The nanobody in these designs covers a surface of the YjcQ protein from Burkholderiales made of one face of a helix, the loop leading into it, and a nearby acidic turn between two strands. Every structure and outcome here is computed, and nothing is measured in the lab.

The target sequence, possibly one domain of the protein: MKRDWDLIRQQLTDIEEDRDVFVDIPKSPRWLDGETEAQYQEKIREYFATSNRICGHVELLAEAGYIEGIKIIRDSTGECHWAITTPRLTMTGHDLLDTMRSNSVWTAVKDIAKKKGIDLTFEVIKQLTGLALKQVVGS

The starting binder: QVQLQESGGGLVQAGGSLRLSCAASGSVSGFGVATWYRQAPGKQREWVATMFRGAEDQYASSVEGRFTLSRDNAKNTVYLQMNSLKPEDTAVYYCNLFYGGRFYWGQGTQVTVSS

Numbering runs sequentially along each chain and follows no antibody scheme. At the start, binder V33, F98 and F103 lie against the target helix, and binder T50 and N96 hydrogen bond to its Y40 and Q41. The binder's framework meets target E37 and W31, while its CDR1 and CDR2 reach the turn spanning target D75 to E79. Each design mutates the parent, meaning the best binder so far.

Computed for G30L/Q58M/F103V: much weaker binding than the parent's. In the parent, CDR1 G30 grazes target T77, CDR2 Q58 hydrogen bonds to the backbone of target P29, and CDR3 F103 rests on target Q41, I44 and R45. Methionine is a poor substitute for an amide's hydrogen bond, and valine covers less helix than phenylalanine. The design has no reliable pose, so either explanation is conjecture.

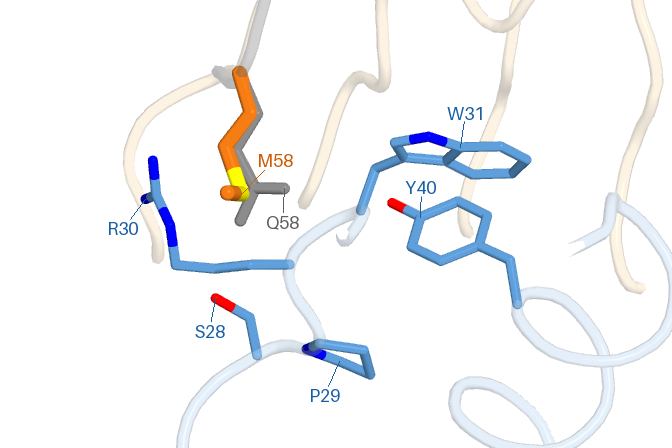
Q58M laid onto the parent's pose near target P29, R30 and W31, with the old side chain gray, the new one orange and target residues blue. Dashes in these pictures mark polar contacts in a single prediction; the description keeps to bonds found in a majority of the models.

Against the target, the R53S form is predicted to perform on a par with the parent. This CDR2 arginine makes a salt bridge with target D75, whereas serine hydrogen bonds to target D75, T77 and E79. A small hydroxyl appears able to stand in for the charge at this acidic turn. The parent stays.

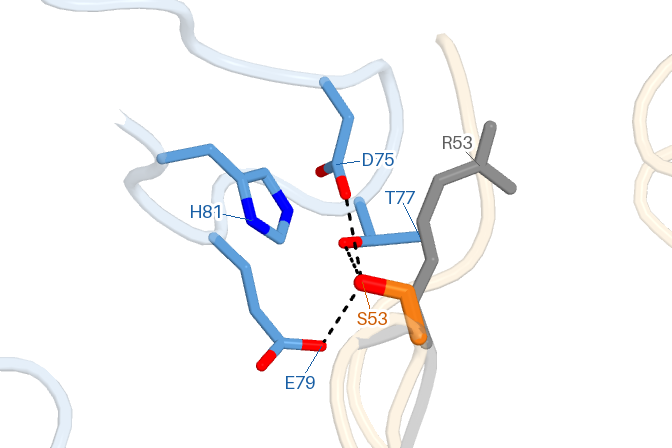
R53S with target D75, T77, E79 and H81.

What S29D/R53T/F103R produces in the model is far weaker binding. Binder S29, in CDR1, has a backbone hydrogen bond to target S76 in the parent. The mutations put a negative charge by that acidic turn, remove the salt bridge to target D75, and place a positive charge near target R45. Repulsion is plausible, but no dependable pose emerges to confirm it.

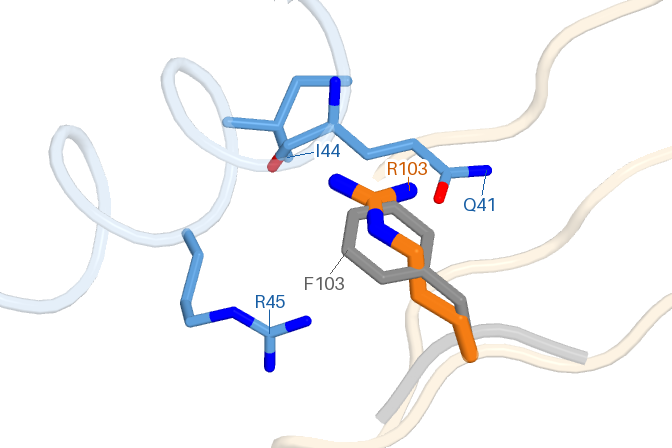
F103R laid onto the parent's pose, with target Q41, I44 and R45.

Introduced into the parent, G32E/T50V/F103Y produces a large loss in predicted binding. CDR1 G32 sits at the edge of target T77 and E79, where glutamate could meet a like charge. Valine at CDR2 position 50 lacks the hydroxyl that bonds to target Y40, and tyrosine adds one to the ring lying on the helix. The model cannot place this design with confidence, and the three effects remain inseparable.

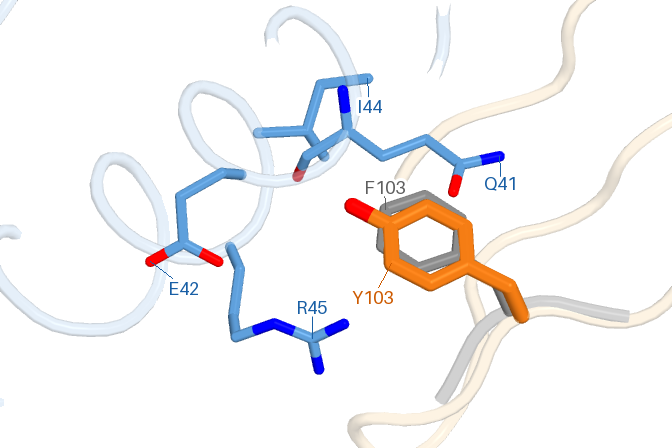
F103Y laid onto the parent's pose, with target Q41, E42, I44 and R45.

The modeled complex suggests that N96H, versus the parent, does not change binding. The CDR3 asparagine hydrogen bonds to target Q41, and histidine simply leans against that residue. Binder F52 also picks up target Y47. The hydrogen bond seems replaceable, but with no gain the mutation is set aside.

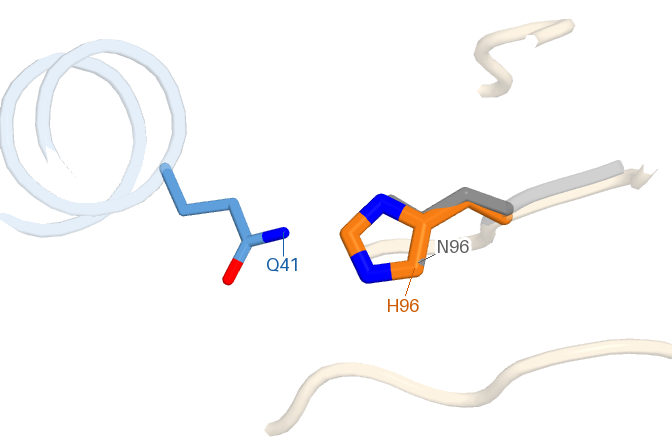
N96H with target Q41.

From what the model says, F103W likely has no effect on binding. Tryptophan keeps the packing on target Q41 and I44, gives up target R45, and hydrogen bonds to the backbone of target Q41. Binder F52 gains contact with target I44. The helix apparently accommodates a larger ring without rewarding it, and the parent keeps F103.

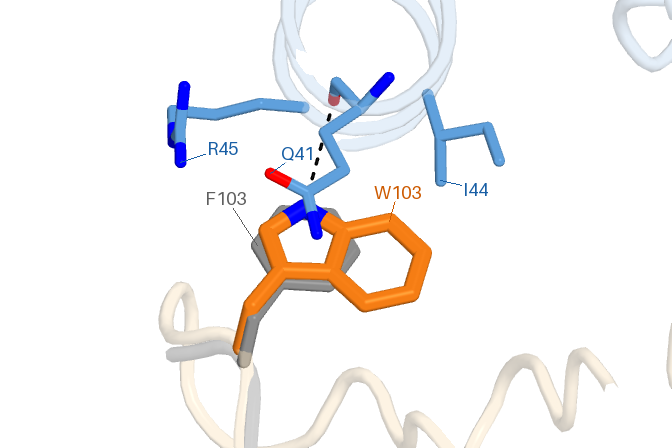
F103W with target Q41, I44 and R45.

Computed for G32N: tighter binding to the target. Where glycine hardly reaches the turn, asparagine hydrogen bonds to target T77 and packs against target F48. Binder F52 now contacts target Y47 and F48, and binder Q58 shifts its hydrogen bond from the backbone of target P29 to that of W31. The neutral amide probably fills a gap between helix and turn without adding negative charge. This design becomes the parent.

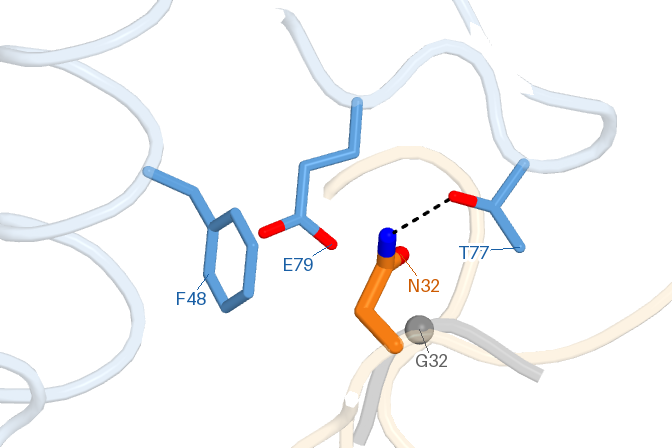
G32N with target F48, T77 and E79.

Against the target, the V33A/N96H/F103L form is predicted to perform far worse than the parent. Alanine shortens a CDR1 side chain resting on target I44 and F48, and leucine removes the ring over target Q41, I44 and R45. N96 only brushes target Q41 in this parent, and histidine was harmless there earlier. Thinner packing on the helix is a reasonable guess, though there is no trustworthy pose to inspect.

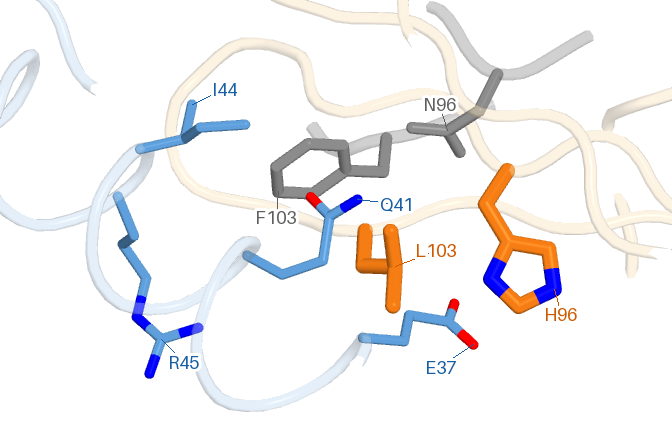
F103L and N96H with target E37, Q41, I44 and R45.

What V33A/G54N/F98Y produces is tighter predicted binding. CDR2 G54 has no stable contact, but asparagine there hydrogen bonds to target D75 and E79 and packs on target H81. Binder N32 and R53 also settle against the turn. On the helix, A33 keeps target F48 but loses I44, while Y98 keeps both and loses target R45. The new polar network is an attractive explanation, although no design tests G54N alone. All three mutations pass into the new parent.

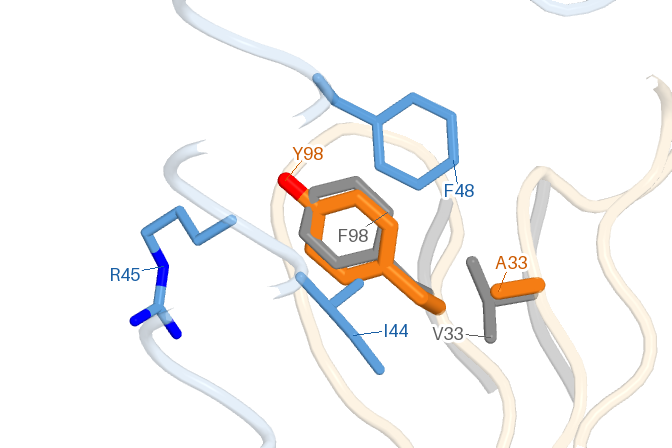
F98Y and V33A with target I44, R45 and F48.

Introduced into the parent, R53S/A55G/G100R produces no net change in predicted binding. S53 trades the salt bridge with target D75 for a hydrogen bond to target E79, and G55 loses alanine's faint contact with target S28 and Y47. R100 reaches from CDR3 to target S76 and T77, which glycine does not. Meanwhile binder N54 leaves the acidic residues to bond with target S28. Gains and losses seem to cancel, and the parent stands.

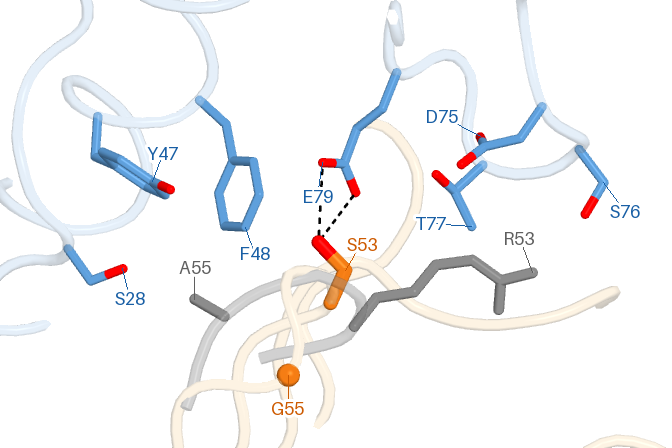
R53S and A55G with target S28, Y47, F48, D75, S76, T77 and E79.

The modeled complex suggests that T35R/R53G/Y98S greatly loosens binding. CDR1 T35 lies just within reach of target Y40 and I44, a spot that may not suit a long, charged arginine. G53 has no side chain for the acidic turn, and S98 has no ring to cover target I44 and F48. The pose is too uncertain to show which matters most.

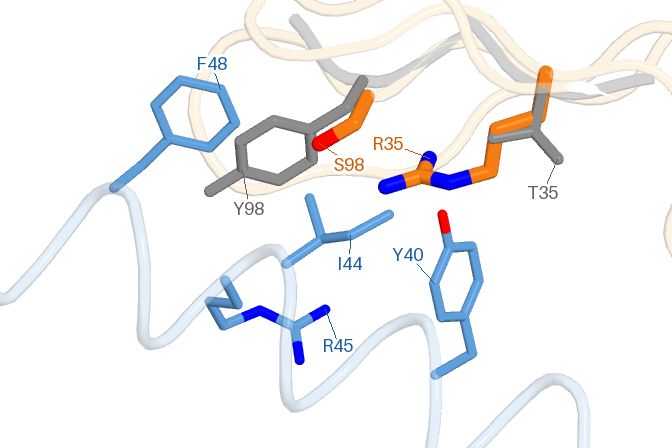
T35R and Y98S laid onto the parent's pose, with target Y40, I44, R45 and F48.

From what the model says, G100R alone likely leaves binding as it is. Arginine again hydrogen bonds to the backbone of target S76 and lies against target T77, and binder N32 adds a bond to the backbone of T77. Perhaps these contacts only repay the cost of ordering a flexible side chain. The mutation is not kept.

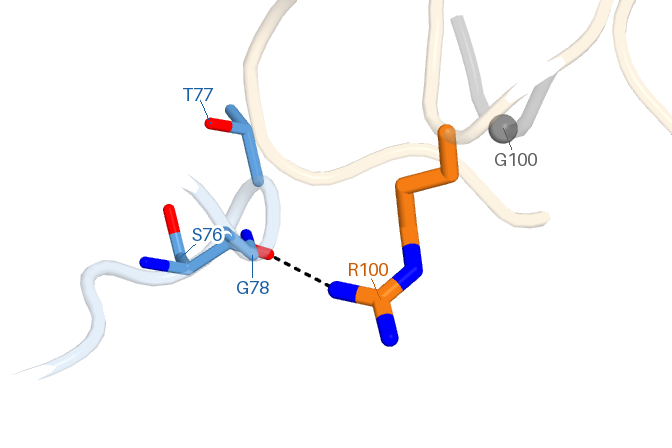
G100R with target S76, T77 and G78.

Computed for T50G/A55P/F103L: much weaker binding. G50 loses the hydrogen bond to target Y40, and P55 loses the light contact with target S28 and Y47. The binder adopts a different pose, with L103 on target E37, Y40 and Q41 and away from I44 and R45. The original residues may help hold the binder in register on the helix, but their shares are unknown.

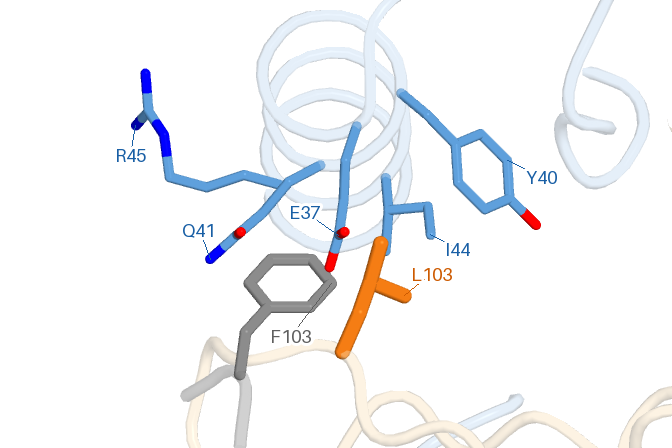
F103L with target E37, Y40, Q41, I44 and R45.

Against the target, the R53S/E56D/D57N form is expected to perform on a par with the parent. Neither CDR2 E56 nor D57 holds a lasting contact in the parent. D56 forms a salt bridge with target R30 and hydrogen bonds to target S28, while N57 stays free. S53 bonds to target E79, and binder N54 again abandons target D75 and E79 for S28. Contacts appear to move from turn to loop without net benefit, so the parent is unchanged.

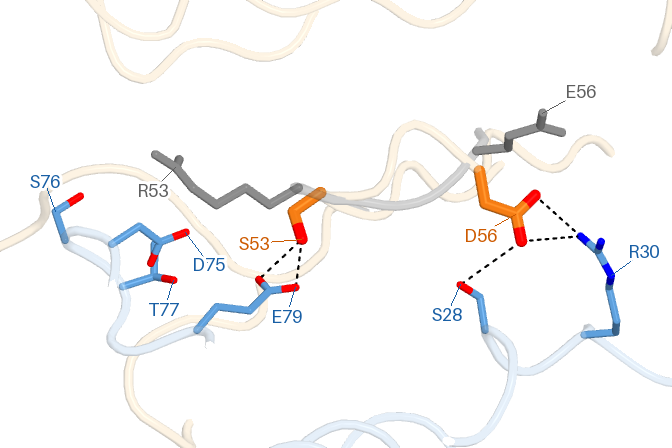
R53S and E56D with target S28, R30, D75, S76, T77 and E79.

What R53D produces in the model is weaker binding. The salt bridge with target D75 disappears, and the new carboxylate sits close to that of target E79. Binder N32 loses its hydrogen bonds to target T77 and E79. Since serine is tolerated here, the likely problem is charge repulsion and the resulting disturbance, more than the missing arginine.

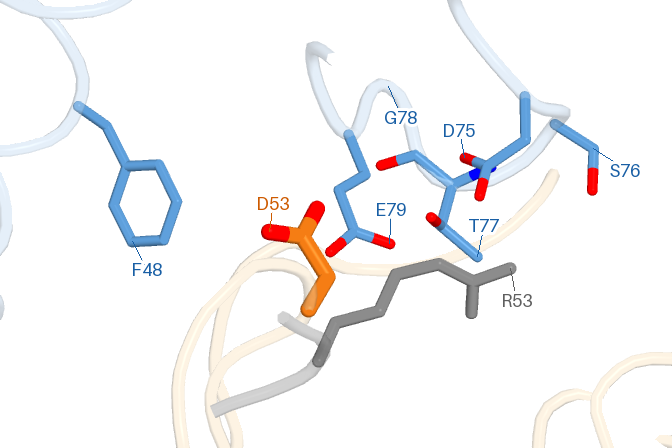
R53D with target F48, D75, S76, T77, G78 and E79.

Introduced into the parent, T50I/F52V/A55P produces a large loss in predicted binding. I50 packs on target W31 and Y40 but cannot keep threonine's hydrogen bond. CDR2 F52 spans target S28, P29, I44, Y47 and F48, of which valine retains only Y47 and F48. P55 makes no lasting contact, and binder N32 lets go of target T77 and E79. Losing the ring that links loop and helix may contribute, though it is not tested alone.

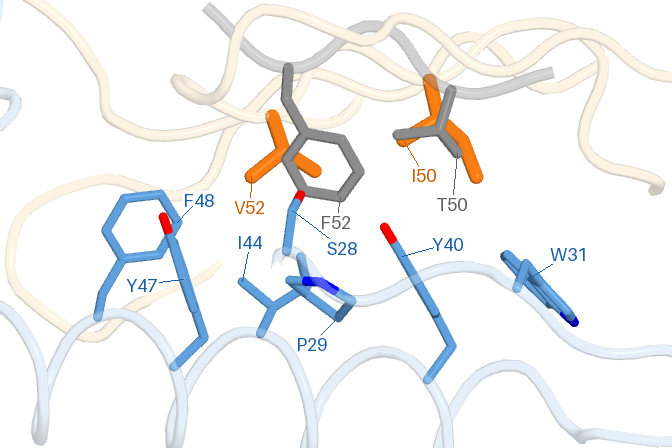
F52V and T50I with target S28, P29, W31, Y40, I44, Y47 and F48.

The modeled complex suggests that T50I/N54H/N96Y loosens binding considerably. I50 again replaces the hydrogen bond to target Y40 with packing. H54 still bonds to target D75 but only rests against E79 and H81. Y96 reaches target E37 with a hydrogen bond, while binder W105 loses contact with that residue and binder Q58 loses its bond to the backbone of target P29. These exchanges do not clearly account for so large a drop.

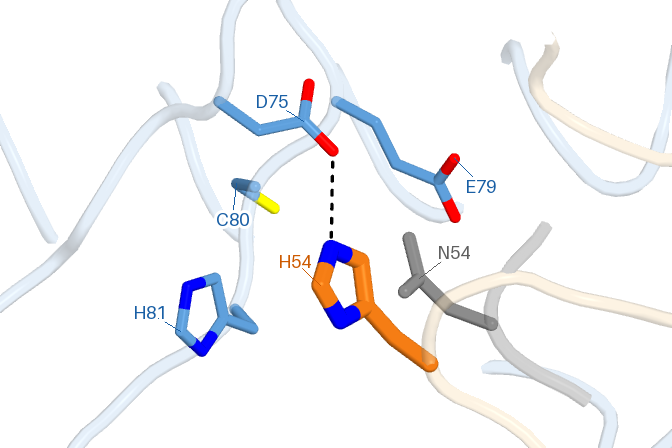
N54H with target D75, E79, C80 and H81.

The best design overall is G32N/V33A/G54N/F98Y, which has a confidently modeled interface and is predicted to bind far better than the start.

Its sequence: QVQLQESGGGLVQAGGSLRLSCAASGSVSGFNAATWYRQAPGKQREWVATMFRNAEDQYASSVEGRFTLSRDNAKNTVYLQMNSLKPEDTAVYYCNLYYGGRFYWGQGTQVTVSS

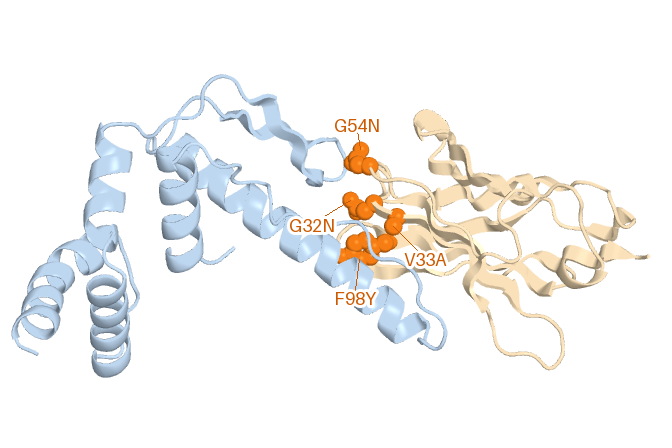
The whole final complex, with the target pale blue, the binder pale orange and the side chains that differ from the start as orange spheres.

At the target's acidic turn, the predictions favor neutral hydrogen bonding side chains. Binder N32, the only gain traced to a single mutation, links target T77 and E79 with F48. Binder N54 reaches target D75 and E79, though its benefit appears only alongside V33A/F98Y. Position 53 accepts arginine or serine, and aspartate there is best avoided.

On the helix, the favored designs keep aromatic rings at binder 52, 98 and 103, covering target Q41, I44, R45, Y47 and F48. They also keep binder T50 bonded to target Y40, Q58 on the loop around target P29, and the framework against target W31 and E37. Every design that removes one of those rings or replaces T50 is predicted to bind much more weakly, but each carries other mutations, so these are cautions more than rules. Extra contacts from binder 56 or 100 bring no predicted gain in the designs tried.